Designing a minibinder for a DUF1934 domain-containing protein

A binder for this DUF1934 domain-containing protein from Bacillales has to fit a surface of strands and loops where aromatic and aliphatic side chains lie among charged and polar ones. The problem is to cover nonpolar surface while leaving polar groups with a partner or access to water.

The target sequence: MSEESIPVHVSMQTQVEQAGEQKRIAVSGYGEVVQKTESTYVTFTEELEDIGDVKTIIKIQSGGLTVLRNGAVSMRQVYTKGEETEGSYETPYAKFQTLAKTEDVKVQWYENSDLLGKLTFVYDLELQGQLAGHYEVEIKIKEEKQ

The starting design, a 77-residue minibinder: MSEADEALAELIMSLIDQSADEIRERIRKKVSDPEEQRRKLREALIGLMYDLRYAFGSHKLSPGVKELVEERIDELV

Modelled complex:
């Protein structure tokens, strides 16, 4: 299998429920996709107003995905359907322990389409043992063509 | 201010409360002047307040949330 990178545009929409309030957040960036034998890597840069740039790597494999972020903030979190997984969230000032309680993870790949893939994951997140919210994330990965 | 904003502010303040002593000690190791220590601690806790926005999926804090958290920060410094 080829391990060539495919240039992409990644759009991520997150529905957040926190203390009874619902919010929608949209982030996008350019990056690449590399498919390997048992995993796929999606890399892109998020340009976050007032926070700065964050480079995001999503490792996708059977059963779940891992999100790694580095930059203005740093985090590492595994999302595995039906499981509780520990992670970390770090800023220049402090480091916090996270816990993701993942309800669902769906990964769809498409052929013969500019929309290469769609990732969906649903979870509750705790920071230092306190409920931060309920999250429903949808990530669309589109091939970047010149 | 909404009930959701109050809950968010409390969560942010709790995380800041948990971090303040460690941040203060890191500053004290590098800075000897007490006035400068307080100024740098305030700057760090304000920075942490903003960086926590990303963790909670909120890129802007309402003025009410910001005011409550800043009042707590001023109590800590």
């Amino acid at each position: 299998m080829s391990e060539e990178s495919i240039p992409v545009h990644v759009s991520m929409q997150t529905q957040v429920e926190q203390a009874g309030e619902q919010k929608r957040i949209a982030v996008s960036g350019y990056g690449e996709v590399v498919q390997k034998t048992e995993s796929t890597y999606v890399t892109f840069t998020e340009e976050l107003e007032d926070i700065g740039d964050v480079k995001t790597i999503i490792k996708i494999q059977s059963g779940g995905l891992t999100v790694l972020r580095n930059g203005a903030v740093s985090m590492r979190q595994v999302y595995t359907k039906g499981e509780e997984t520990e992670g970390s969230y770090e800023t220049p000032y402090a480091k916090f322990q996270t816990l993701a309680k993942t309800e669902d993870v769906k990964v769809q790949w498409y052929e013969n389409s500019d929309l290469l893939g769609k990732l969906t994951f649903v979870y509750d997140l705790e920071l230092q043992g306190q409920l931060a919210g309920h999250y429903e994330v949808e990530i669309k990965i589109k091939e970047e063509k010149q | 201010m909404s009930e959701a904003d109050e809950a968010l502010a409390e969560l942010i303040m709790s995380l800041i409360d948990q971090s303040a002593d460690e941040i203060r000690e890191r500053i004290r190791k590098k800075v000897s002047d007490p006035e400068e220590q307080r100024r740098k601690l305030r700057e760090a806790l304000i920075g942490l307040m903003y960086d926590l926005r990303y963790a909670f999926g909120s890129h802007k804090l309402s003025p009410g949330v910001k005011e409550l958290v800043e009042e707590r920060i001023d109590e800590l410094v």

Every structure and outcome here is a computed prediction, with no laboratory measurement behind it. Each round makes swaps in the reference, the best design so far, and is compared with it. Target residues are identified as such; all others belong to the binder.

Q: Does S19L/L48V/G57L cost us anything in binding to the target?

A: Yes, predicted binding falls. On helix 2, L48 lies against target T91, Y93, A94 and F96, while the shorter valine keeps only the last of these. L19 on helix 1 gains contact with target F96, and L57 in the loop only grazes the surface. L11, L15 and I23 each lose a contact too, suggesting a looser fit. The starting design remains the reference.

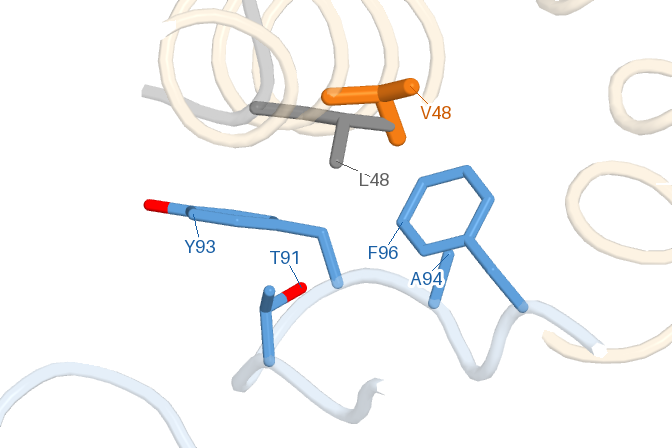
L48V beside target T91, Y93, A94 and F96, with the old side chain gray, the new one orange and target residues blue. In every panel, a dashed line is a polar contact in that particular model; the description keeps to bonds found in a majority of the models.

Q: What's the predicted effect of S14T/Q18A/L48A on binding?

A: Negative, and strongly so. Helix 1 gives up the hydrogen bonds from S14 to target Q130 and from Q18 to target Q128. Alanine at 48 is too small to cover the patch that leucine does. Polar and nonpolar contacts go together, so their shares of the loss cannot be separated.

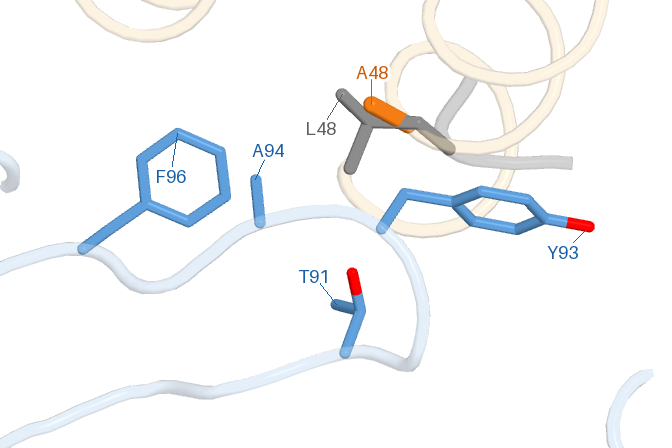
L48A with target T91, Y93, A94 and F96.

Q: Could you help me understand how S58L affects recognition of the target?

A: Predicted recognition looks essentially the same. The loop serine hardly reaches the target, whereas leucine rests on target Q18 and K23. F56 gains backbone hydrogen bonds, but H59 leaves target L48. The added contacts bring no clear benefit, and the swap is not kept.

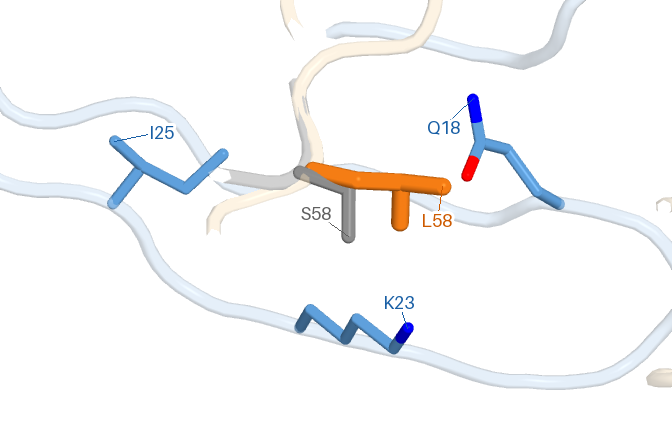
S58L with target Q18, K23 and I25.

Q: Does L11W/L48V leave binding better or worse than the reference?

A: Far worse, by prediction. On helix 1, tryptophan keeps leucine's contacts with target Q130 and A132, and adds target L127 and L131, hydrogen bonding to the latter's backbone. However, V48 loses target T91 and A94, and F56 loses target L127. The large ring may displace its neighbor, or may simply fail to make up for the smaller residue at 48.

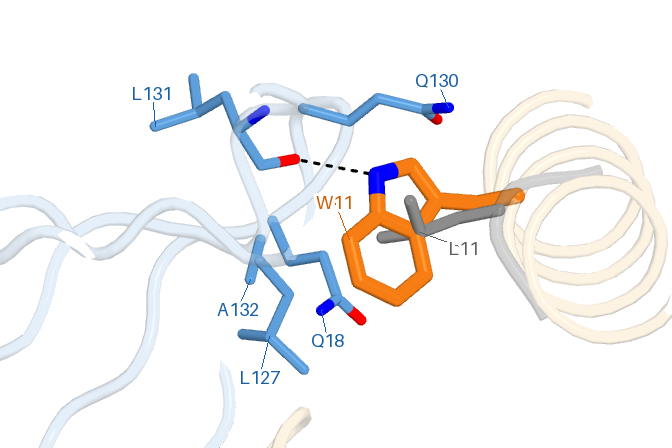
L11W with target Q18, L127, Q130, L131 and A132.

Q: What's the likely effect of A55S?

A: A loss in predicted binding. Serine on helix 2 still touches target Y89 but lacks alanine's backbone hydrogen bond to it. Next door, Y54 loses its hydrogen bond to target R69 and its packing against target R69 and Y89. A hydroxyl here seems to unsettle the adjacent tyrosine.

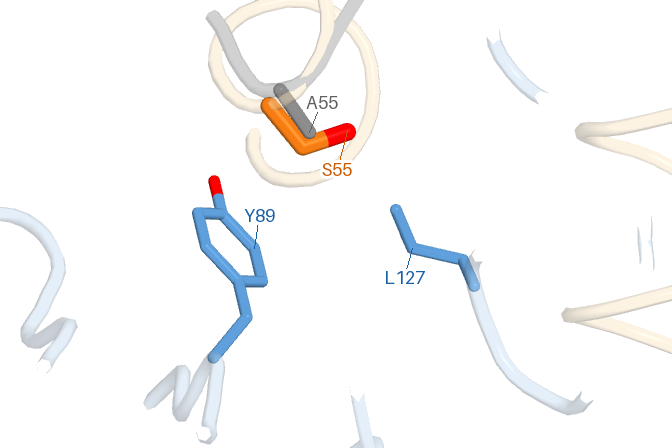
A55S with target Y89 and L127.

Q: Is there a binding cost to L48M/A55L?

A: Yes, modelled binding weakens. Methionine keeps target Y93 and F96 but misses target T91 and A94. L55 reaches target L125 and L127, and its backbone hydrogen bond moves from target Y89 to target Y135. The added bulk may shift helix 2, though either swap could be responsible.

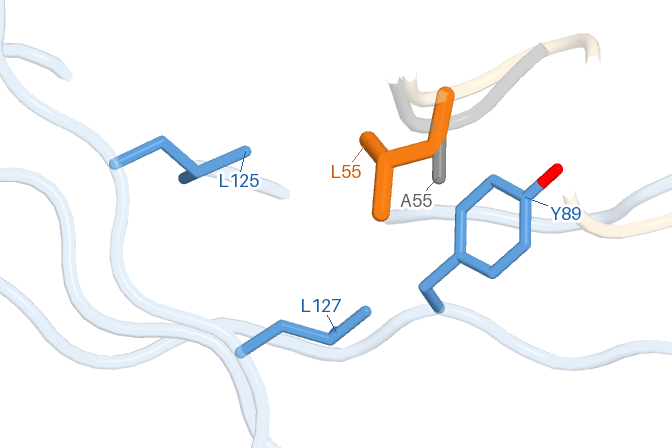
A55L with target Y89, L125 and L127.

Q: How does L15E/A44Y/L52I affect the binder's recognition of the target?

A: Predicted recognition suffers badly. In the reference, L15 and L52 both meet target F96, and A44 sits against target Y93. The variant cannot be placed reliably, so its contacts are unknown. A charge in a nonpolar patch, a large ring in alanine's place and a beta-branched residue in a helix are all plausible causes.

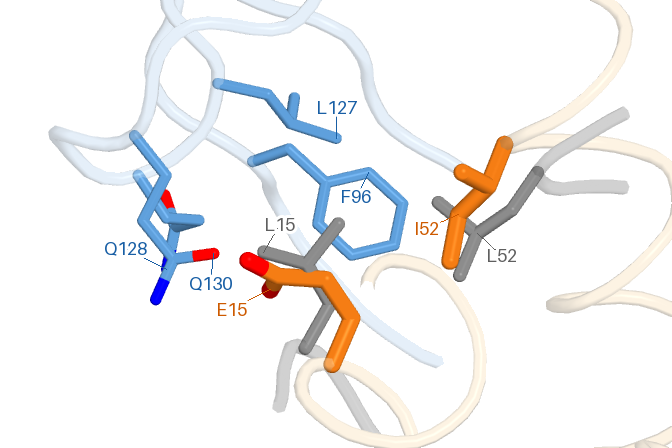
L15E/L52I with target F96, L127, Q128 and Q130.

Q: Is binding better or worse than the reference with L15A/G47S/H59Q?

A: Neither; computed binding looks about equal. A15 keeps target F96 but gives up target L127 and Q128. S47 on helix 2 picks up target Y93 as L48 loses it, and loop position 59 moves from target L48 to target I25. Gains and losses may cancel, and the reference stands.

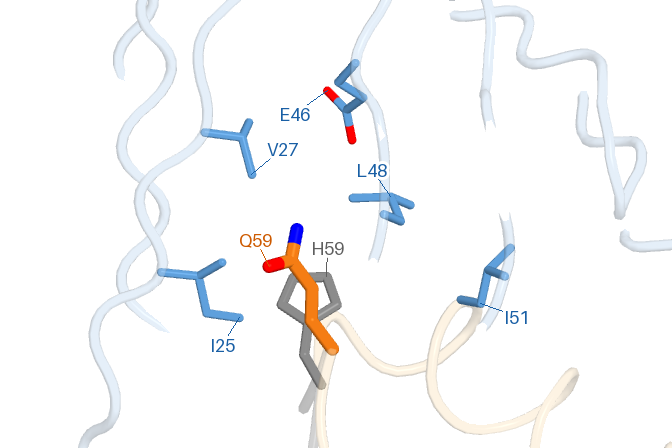
H59Q with target I25, V27, E46, L48 and I51.

Q: What is D5A/L48F likely to do?

A: A large loss in binding is predicted. Position 5 on helix 1 has no stable target contact in either form. Phenylalanine at 48 touches the same residues as leucine, while L15 loses target F96. The contacts hardly explain so large a drop, although crowding by the rigid ring is a reasonable guess.

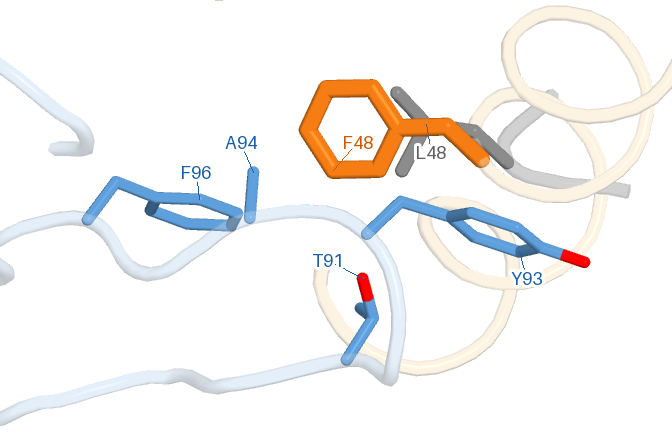
L48F with target T91, Y93, A94 and F96.

Q: Does Y50L/H59N cost us any binding?

A: No cost; predicted binding holds. Either residue at 50 on helix 2 only brushes target I51. Asparagine drops the contact between H59 and target L48, which therefore appears dispensable. With no gain, neither swap is carried forward.

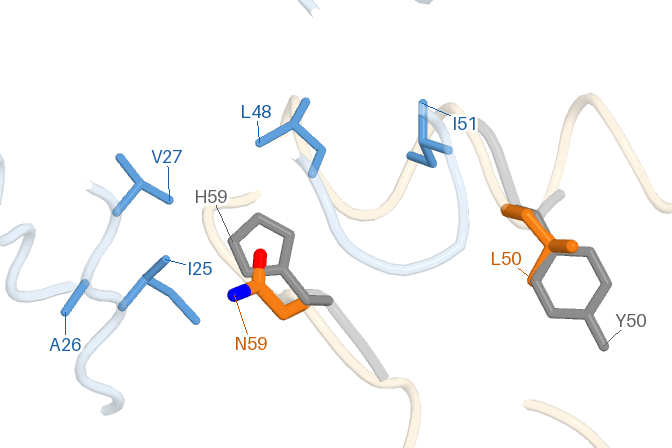
Y50L/H59N with target I25, A26, V27, L48 and I51.

Q: What's the computed effect of D51L on binding?

A: Positive. Aspartate on helix 2 lies against target V73 and T91, with a backbone hydrogen bond to target Y89. Leucine retains all of this and adds target I51 and Y93, while F56 gains a backbone hydrogen bond to target Y135. This largely nonpolar patch probably prefers leucine to a carboxylate that must shed water without a charged partner. This design becomes the reference.

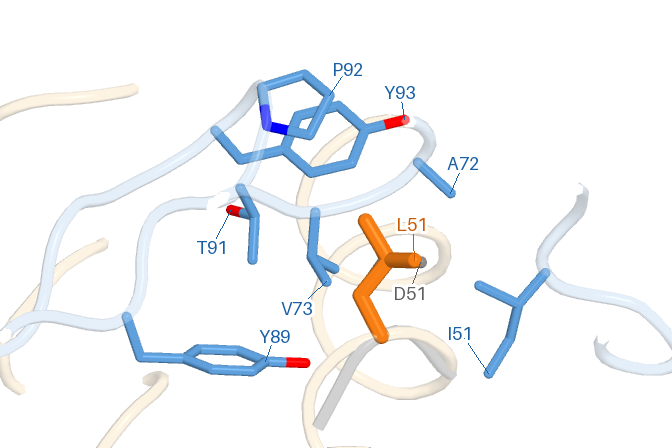
D51L with target I51, A72, V73, Y89, T91, P92 and Y93.

Q: Can you explain what A4W/L11T/Y54I does to recognition of the target?

A: Modelled recognition suffers. W4 on helix 1 spreads beyond target E21 to target V16, E17, Q18 and K23, but T11 loses target Q130 and A132. I54 keeps some nonpolar packing, yet loses target Y89 and cannot make tyrosine's hydrogen bonds to target E46 and R69. These losses apparently outweigh the new coverage, and the swaps are dropped.

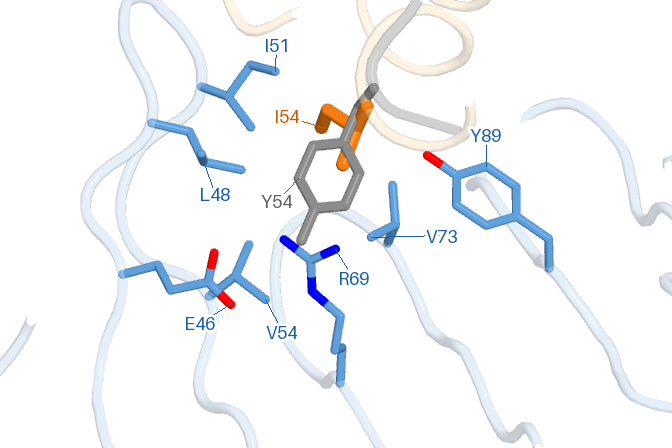
Y54I with target E46, L48, I51, V54, R69, V73 and Y89.

Q: Does E3A/L8A/G47K bind better or worse than the reference?

A: Better, as predicted binding goes. On helix 1, A3 makes a backbone hydrogen bond to target E21, and A8 gives up only a glancing touch of target K23. K47 lies against target Y93, which glycine scarcely reaches. Removing an acid near a target glutamate may help, as may laying lysine's methylenes on a ring, but neither is tested alone. All three swaps join the reference.

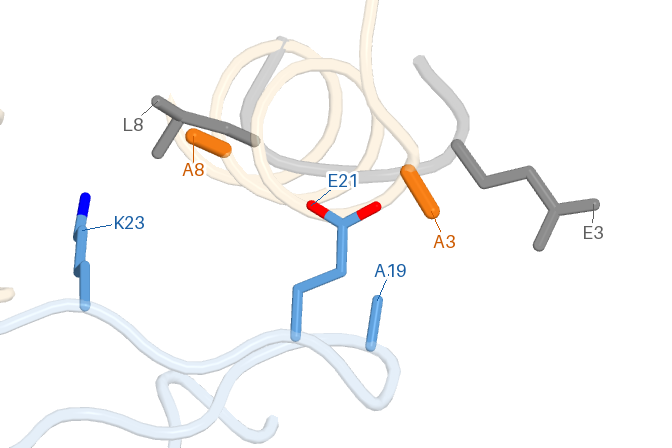
E3A/L8A with target A19, E21 and K23.

Q: What's the likely result of F56I/G57D?

A: A gain in predicted binding. Position 56, at the end of helix 2, keeps its backbone hydrogen bond to target Y135. Where glycine only skims the surface, D57 forms a salt bridge with target K23 and rests on target I25. Y50 also meets target D50. The charge pair is an appealing explanation, though isoleucine may contribute. Both swaps are carried forward.

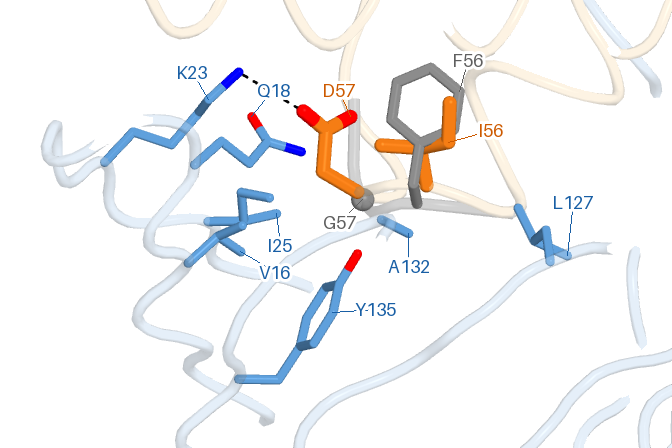
F56I/G57D with target V16, Q18, K23, I25, L127, A132 and Y135.

Q: Do we give up any binding with L51D/D57I?

A: Yes, expected binding declines. Restoring aspartate at 51 loses target I51, A72 and Y93, and isoleucine at 57 cannot pair with the charge of target K23. This fits a preference for a nonpolar residue at 51 and an acid at 57. The reference is unchanged.

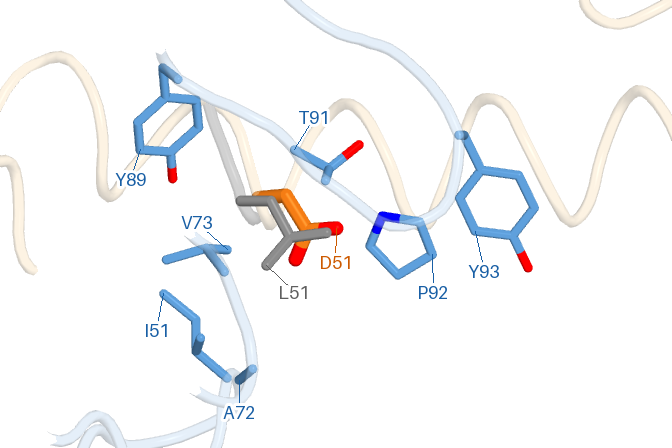
L51D with target I51, A72, V73, Y89, T91, P92 and Y93.

Q: What's the modelled effect of Y50L/L51D/I56M on binding?

A: Negative, by a wide margin. D51 again covers less of its patch, and L50 loosens the contact with target D50. M56 keeps the backbone hydrogen bond, but D57 switches its salt bridge from target K23 to target R69. That hints at a rearranged loop, without singling out one swap. None is kept.

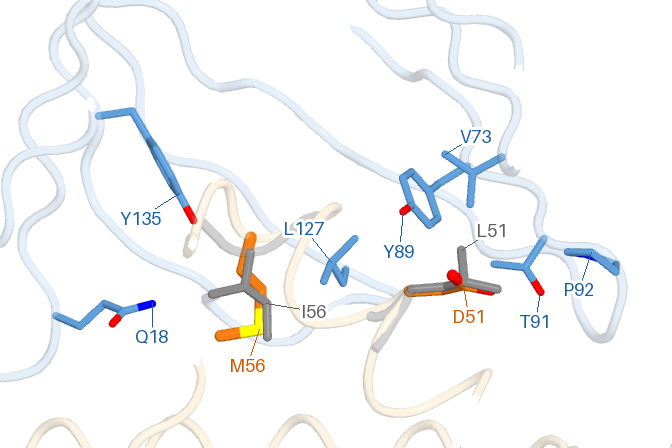
L51D/I56M with target Q18, V73, Y89, T91, P92, L127 and Y135.

The best design overall carries E3A/L8A/G47K/D51L/F56I/G57D. It is predicted to bind far better than the start, with a confidently modelled interface.

Its sequence: MSAADEAAAELIMSLIDQSADEIRERIRKKVSDPEEQRRKLREALIKLMYLLRYAIDSHKLSPGVKELVEERIDELV

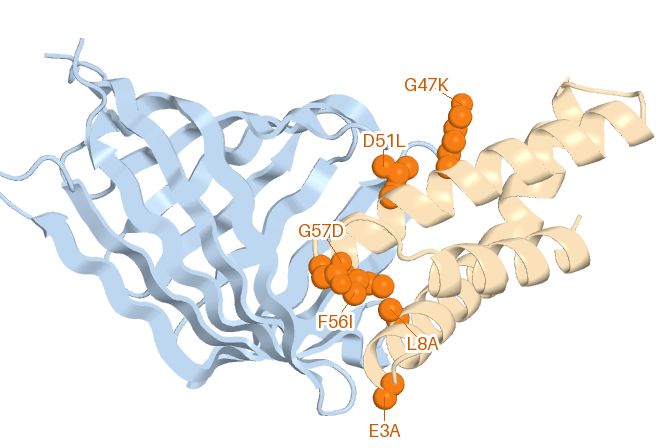
The whole final complex, with the target pale blue, the binder pale orange and side chains that differ from the start as orange spheres.

The predictions favor an interface carried by helix 2. Position 51 wants a nonpolar side chain such as leucine against target I51, V73, T91 and Y93, the only gain traced to a single swap. Leucine is also favored at 48, against target T91 and F96: every design with alanine, valine, methionine or phenylalanine there fares worse, though each carries other swaps. Tyrosine at 54 combines packing with hydrogen bonds to target E46 and R69, and alanine suits 55 beside target Y89.

Around this core, the favored design places L11, S14 and L15 along the target's L127 to A132 stretch. It also has alanine at 3 near target E21, lysine at 47 on target Y93 and an acid at 57 facing target K23, each supported only as part of a group of swaps. The predictions argue against aspartate at 51, serine at 55, and trading core contacts for bulky additions elsewhere.